Shaping a minibinder for the strand surface of GldH

The surface this binder covers on GldH, a gliding motility lipoprotein from Bacteroidota, is a stretch of beta strands and neighbouring loops, where tyrosines and aliphatic side chains mingle with lysines and acidic residues. The binder has 81 residues and meets it with two helices and the loop between them. All structures here are computed, and each effect on binding is judged by a model's score for the interface rather than by measurement.

Target sequence: MKRVLPFFALLLLFSCNKNEIFRETLKDFPENRWKTADAQTITIIIEEDIASADINLQFSHVLDPQYTVVPLVVELTSPDGKKEMLYPYLYLKDAENKSLSDCAGDVCDLIIPIKEHVKLAKGNYKLVVKNKFEGPYLPNVLALSVSVAKSK

Starting binder: QQQQRQRERRERREKQRRQQELMRKFQRKFNEKVEERIEEKHKEKGQESPTLDDFDDEDLKILRELAREMEPEFQEAMRQQ

Predicted starting complex, target first:
Amino acid sequence: MKRVLPFFALLLLFSCNKNEIFRETLKDFPENRWKTADAQTITIIIEEDIASADINLQFSHVLDPQYTVVPLVVELTSPDGKKEMLYPYLYLKDAENKSLSDCAGDVCDLIIPIKEHVKLAKGNYKLVVKNKFEGPYLPNVLALSVSVAKSK
Amino acid sequence: QQQQRQRERRERREKQRRQQELMRKFQRKFNEKVEERIEEKHKEKGQESPTLDDFDDEDLKILRELAREMEPEFQEAMRQQ
Repeated sequence: MKRVLPFFALLLLFSCNKNEIFRETLKDFPENRWKTADAQTITIIIEEDIASADINLQFSHVLDPQYTVVPLVVELTSPDGKKEMLYPYLYLKDAENKSLSDCAGDVCDLIIPIKEHVKLAKGNYKLVVKNKFEGPYLPNVLALSVSVAKSK
Repeated sequence: QQQQRQRERRERREKQRRQQELMRKFQRKFNEKVEERIEEKHKEKGQESPTLDDFDDEDLKILRELAREMEPEFQEAMRQQ
């Protein structure tokens, strides 16, 4: 007897951004944990020079996380090998404990900027991210996505 | 009735846009402050372009201190939305 759960494909809903030129999602977080020692690496593929682009990070997490603010450390390596350090942070709740993430059921997404209105050369960019949560791991993590879109 | 629902959707989207712009403003401000402090520290050690491998416990302390310092200002700004 075979039971087929209808539709895990709820996540197939469109993030149709016509200016989006790249997206990659990392989902390998065993037990929904992102160890502070573990870097997450994404190779951003830019197929042609872009005069003005926005790079965003999307953090997907379980509803009602037990943390409010998580600092991140990002290293972005350009195709020519130049490295840049960036220090975004996840801000998940306001002072009234109200979610700043966009939640649908038990899954929440927070989008934060990494770079805005930047010129991107054709080539591969390497983005490396670590979390600086005060503990051995950040809990309740479902996914980490990087997106690149042409600026409006 | 339909006009009321349209107006409510427009107002929610406008509020969300303002919240997003505020978050972007504070992300830029935070990153600038951290870069300034961390780059100055590494410059004193002869490291003009620090990398992830150069990030140490002193940098982590700076990062956490700045996050705590900026949190009240951010929370006040969000509350006024």

Each candidate is made from the best design so far and compared with it. Mutated residues always belong to the binder, and the residues they contact belong to the target.

What do V34→I, T51→M, F55→E and R64→F do together? V34 rests on target Y87, T51 on K83, and F55 on V73, Y87 and K132, while R64 forms a salt bridge with E134 and hydrogen bonds to the backbone nearby. Predicted binding is greatly reduced. I34, M51 and F64 all find packing, but E55 has no steady contact and R64's polar bonds are gone. Either loss could matter.

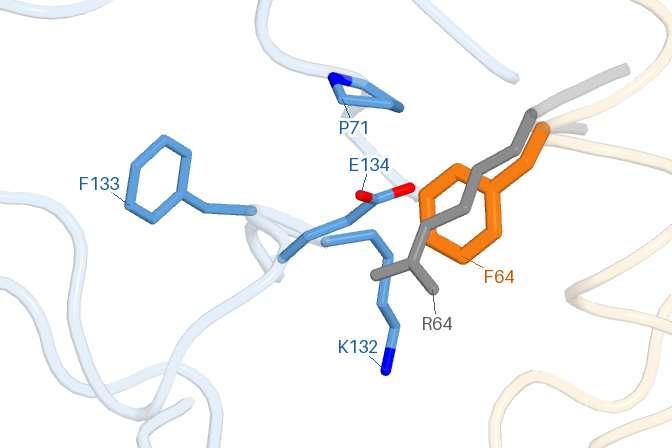
R64→F beside target P71, K132, F133 and E134, with the old side chain gray, the new one orange and the target's residues blue. The close-ups each come from a single predicted structure, whose polar contacts are dashed; a bond that most other predictions lack is treated as absent in the text.

How does L60→W fare in the second helix, where the leucine leans on target K132? The modelled interaction gets weaker. Tryptophan reaches V73, K130 and N131 as well, but the binder's F55 loses K132, so the bulky ring may be crowding its neighbour.

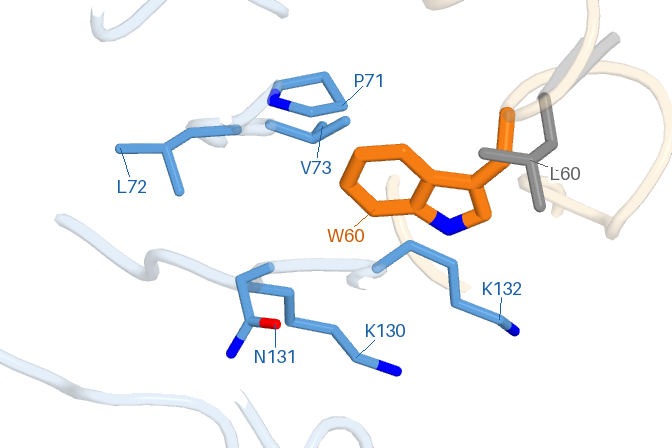
L60→W with target V73, K130, N131 and K132.

What about R24→K, I38→T, F74→L and Q75→G? R24 pairs with target E116, I38 touches Y87, F74 lies against Y91 and L100, and Q75 hydrogen bonds to Y91 and the loop beyond. This candidate is far inferior by the score, and the model cannot place it reliably. Trimming several contacting side chains at once may leave too little to hold it.

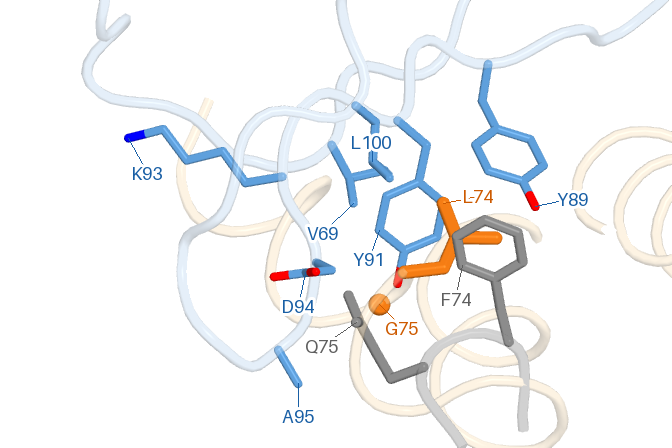
F74→L and Q75→G, laid onto the earlier design's pose, near target Y91, D94, A95 and L100.

What happens with L52→F? This loop leucine nestles among target V73, E75, M85, V128 and K130, and its backbone hydrogen bonds to E75. The candidate is expected to be a weaker binder. Phenylalanine keeps that bond and most neighbours, trading K130 for V74, which suggests a site particular about shape.

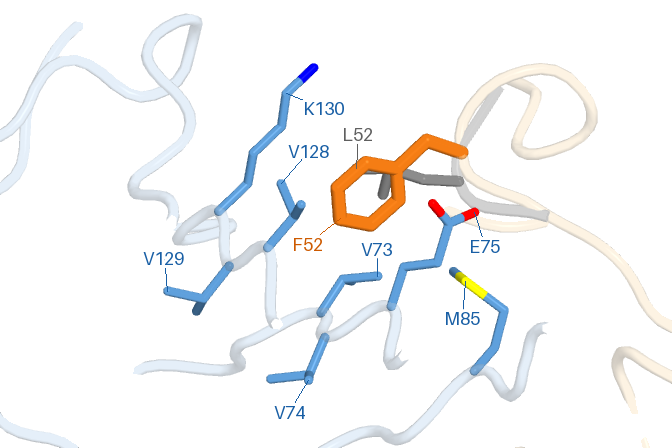
L52→F among target V73, V74, E75, M85, V128 and K130.

And F55→M, at the ring that touches target V73, Y87 and K132? Predicted binding is reduced. Methionine retains the first two but misses K132, perhaps because a flexible chain cannot span the patch as a flat ring does.

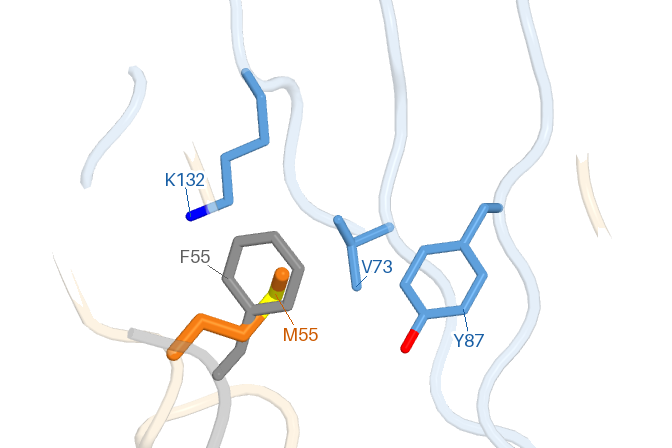
F55→M with target V73, Y87 and K132.

What does L63→E do to a position packed against target P71, Y87 and K132? Predicted binding is essentially unchanged, and the leucine stays. Glutamate only grazes P71, Y87 and their neighbours, so close packing here seems to contribute little.

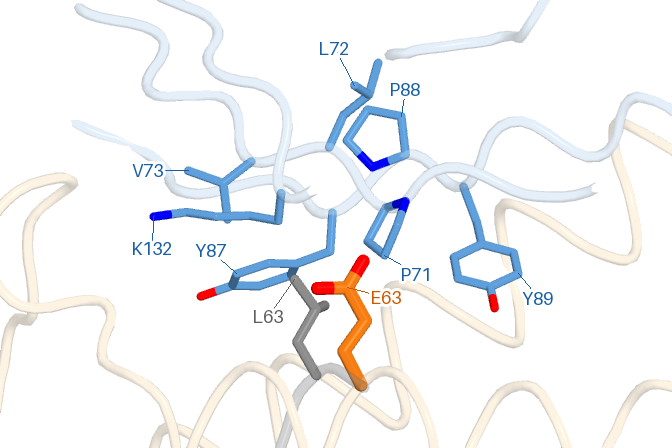
L63→E near target P71, Y87, Y89 and K132.

How do F30→P, K43→R, F74→L and Q75→L combine? F30 lies on target Y87 and Y89, K43 has no steady partner, F74 covers Y91 and L100, and Q75 bonds to Y91 and the adjoining loop. The modelled interaction weakens. P30 hardly reaches the target, L74 keeps only Y91, L75 packs on D94 and A95, and the binder's N31 loses its hydrogen bond to Y87. Proline disturbing the first helix is a plausible, unisolated cause.

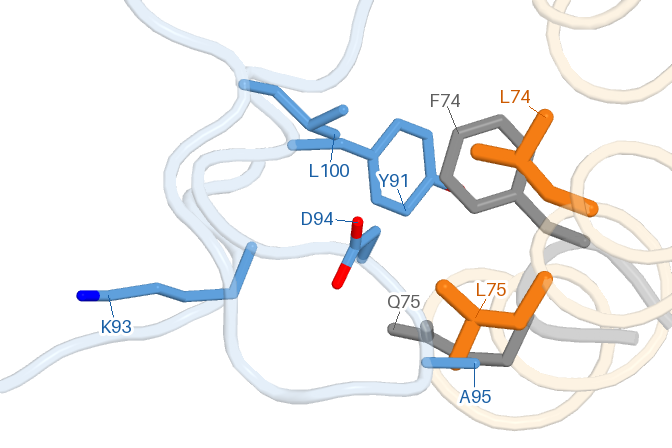
Q75→L and F74→L beside target Y91, D94, A95 and L100.

What comes of Q27→N, one methylene shorter? The glutamine hydrogen bonds to the backbone of target Y89 and touches Y89 and P113. This candidate is superior by the score and becomes the best design so far. Asparagine keeps the bond and packs against I112 and P113, while the binder's M23 gains Y91 and L100, and its M78 gains L100. The shorter amide may let the helices settle more snugly.

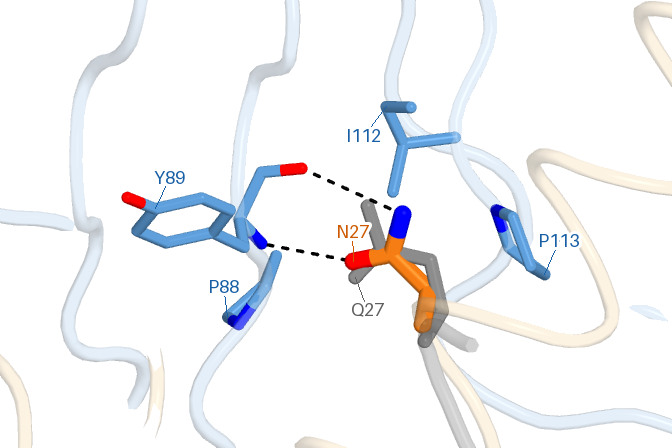
Q27→N with target P88, Y89, I112 and P113.

With N27 in place, how does E71→Y fare? The glutamate both hydrogen bonds to and packs against target Y91. Predicted binding is reduced. Tyrosine touches V69 and Y91 without making the bond, and the binder's M23 slips off Y91. The added packing apparently fails to make up for these losses.

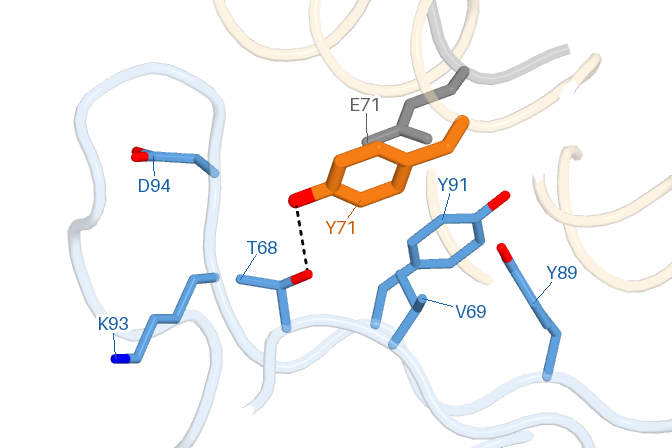
E71→Y near target V69, Y89 and Y91.

What about R64→K, where arginine lies against target E134 and forms a salt bridge with it? The two designs are about level by the score, and arginine is retained. Lysine preserves the bridge, so positive charge is probably what this position mainly supplies.

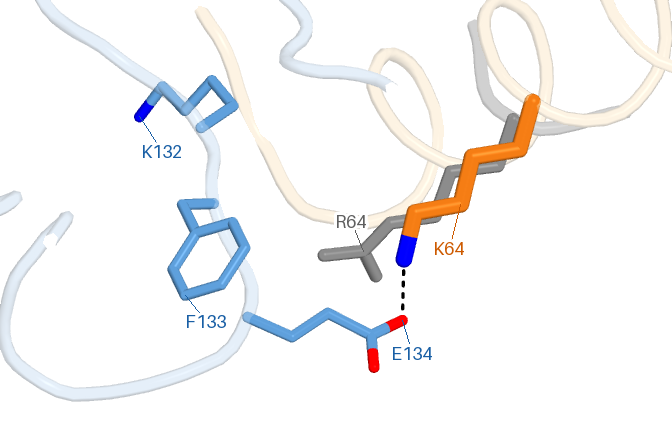
R64→K beside target K132, F133 and E134.

What follows from V34→L, T51→F, F74→A and M78→Y? V34 sits on target Y87, T51 brushes E75, K83 and M85, F74 touches Y91 and L100, and M78 also meets L100. A much weaker binder is expected, and no trustworthy pose emerges. Alanine would remove a ring from the Y91 patch, though the three enlarged side chains could also fit badly.

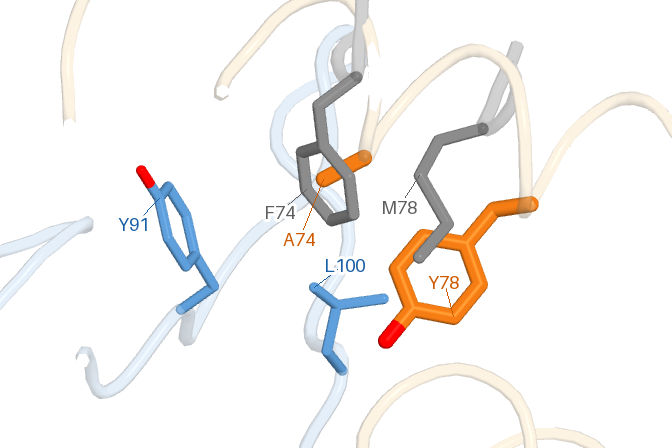
M78→Y and F74→A with target Y91 and L100.

How about M23→L, N31→S, A67→S and E71→F? M23 contacts target Y91, L100 and I112, N31 touches L86 and bonds to the Y87 backbone, A67 meets Y89, and E71 bonds to Y91. The modelled interaction is about as strong as before, and none is carried forward. L23 keeps Y91 and L100, S31 keeps the backbone bond, and S67 skims P71. F71 packs on T68, V69 and Y91, so the hydrogen bond from this position is dispensable in this company, possibly through compensation.

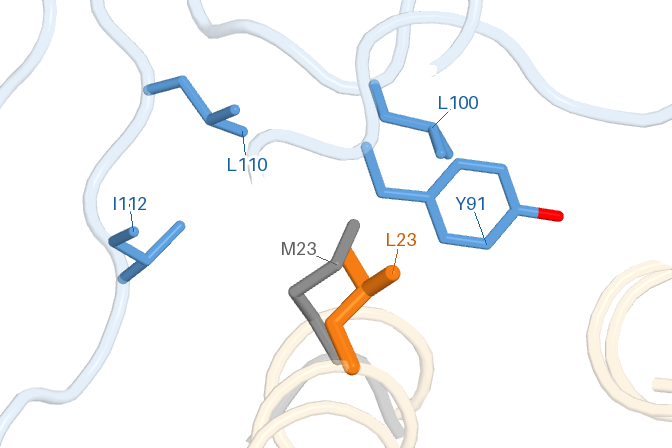
M23→L with target Y91, L100, L110 and I112.

What does F55→L do at the contact with target V73, Y87 and K132? It is inferior by the score. Leucine picks up M85 but, like methionine, lets go of K132. This strengthens the inference that the ring's reach matters beyond simple hydrophobicity.

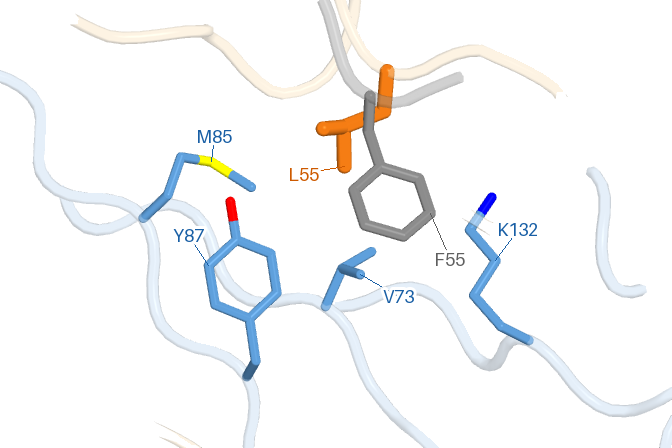
F55→L among target V73, M85, Y87 and K132.

And E71→P, replacing the glutamate that bonds to target Y91? The modelled interaction gets weaker. Proline makes no lasting contact, and the binder's N27 loses its bond to Y89. Lacking a backbone NH, proline may distort the second helix and shift the whole fit.

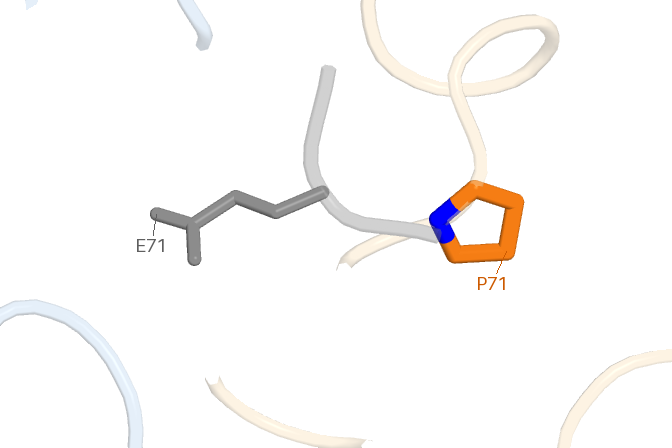
E71→P, with the old binder laid onto the new pose and no target residue close enough to be drawn.

How does L52→S affect the loop's seat among target V73, E75, M85, V128 and K130? Predicted binding drops. Serine keeps the backbone bond to E75 but loses V73, V128 and K130. With phenylalanine also inferior, a medium-sized, branched hydrophobic side chain looks best suited.

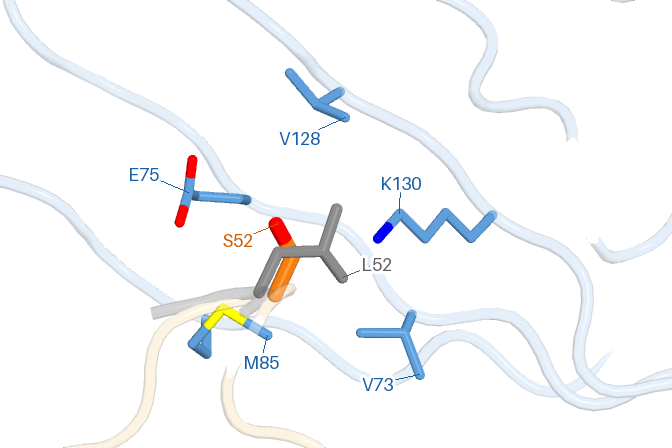
L52→S with target V73, E75, M85, V128 and K130.

What happens with N31→Y, where asparagine touches target L86 and hydrogen bonds to the Y87 backbone? This candidate is expected to be a far weaker binder. Tyrosine still touches L86 but bonds to E84 instead. It is probably too long to serve the Y87 backbone, which both asparagine and serine can do.

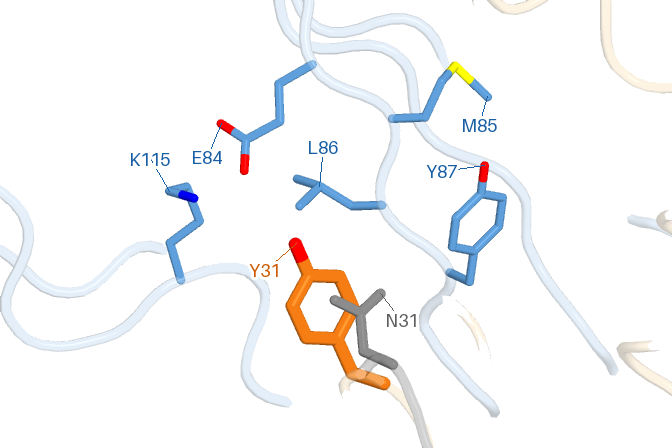
N31→Y near target E84, L86 and Y87.

What do Q19→A, E35→D, E48→P and Q75→L give? Q19 grazes target L100, E35 touches Y87 close to the like-charged E84, E48 has no steady contact, and Q75 bonds to Y91 and the A95 backbone. Predicted binding is improved, and all four are carried forward. A19 still grazes L100, D35 only skims M85 and Y87, P48 has no steady partner, and L75 packs on A95. Less repulsion from E84 or a stiffer loop might help, but no single mutation can be credited, and Q75→L also appeared in an inferior candidate.

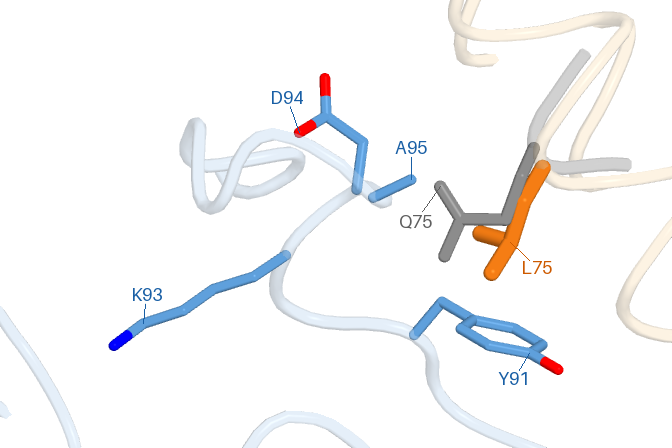
Q75→L beside target Y91, K93, D94 and A95.

On this new background, what of N27→V, N31→I, A67→M and F74→I? The asparagines bond to the backbone of target Y89 and Y87 respectively, while A67 touches Y89 and F74 touches Y91. Predicted binding falls sharply, leaving no dependable pose. Valine and isoleucine side chains cannot make those hydrogen bonds, a likely cost, although the other two mutations may contribute.

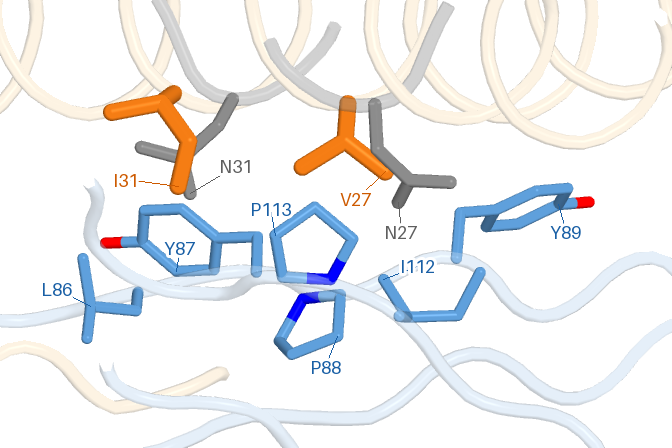
N27→V and N31→I, laid onto the earlier design's pose, along target L86, Y87, P88 and Y89.

How do F26→L, D35→V, L60→Q and L63→V fare? F26 packs against target Y89 and Y91, D35 skims M85 and Y87, L60 meets K132, and L63 touches Y87 and Y89. The modelled interaction gets much weaker. V35 touches Y87 and Q60 keeps K132, but L26 loses steady contact, V63 makes only glancing ones, and the binder's E71 comes away from Y91. Loosened packing around the tyrosines is a reasonable guess for the group.

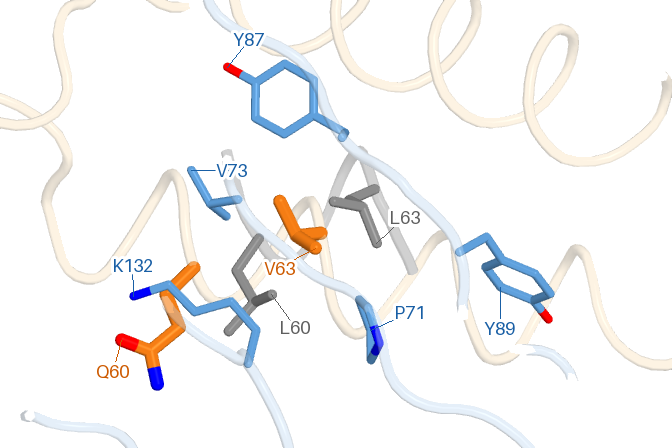
L63→V and L60→Q near target P71, Y87, Y89 and K132.

The best design overall carries Q19→A, Q27→N, E35→D, E48→P and Q75→L. It is superior to the start by the score, and its interface is predicted with confidence.

Final binder: QQQQRQRERRERREKQRRAQELMRKFNRKFNEKVDERIEEKHKEKGQPSPTLDDFDDEDLKILRELAREMEPEFLEAMRQQ

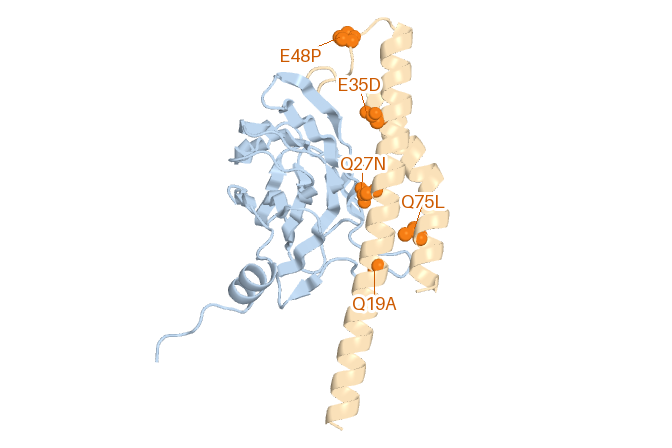
The whole final complex, with the target pale blue, the binder pale orange and the side chains that differ from the start as orange spheres.

The predictions favor a binder that presents short polar side chains at positions 27 and 31 to the backbone of target Y89 and Y87, with asparagine at both. In the loop, they favor L52 against target V73, V128 and K130, and an aromatic F55 spanning V73, Y87 and K132. Around target Y89 and Y91, glutamate at binder position 71 beats either single replacement, and the rings of F26 and F74 look worth keeping, though these were only mutated in groups. A positive charge at 64 suits target E134, while position 63 appears more forgiving. The predictions argue against bulky aromatics at 31, 52 and 60, smaller side chains at 52 and 55, and proline within the contacting helices.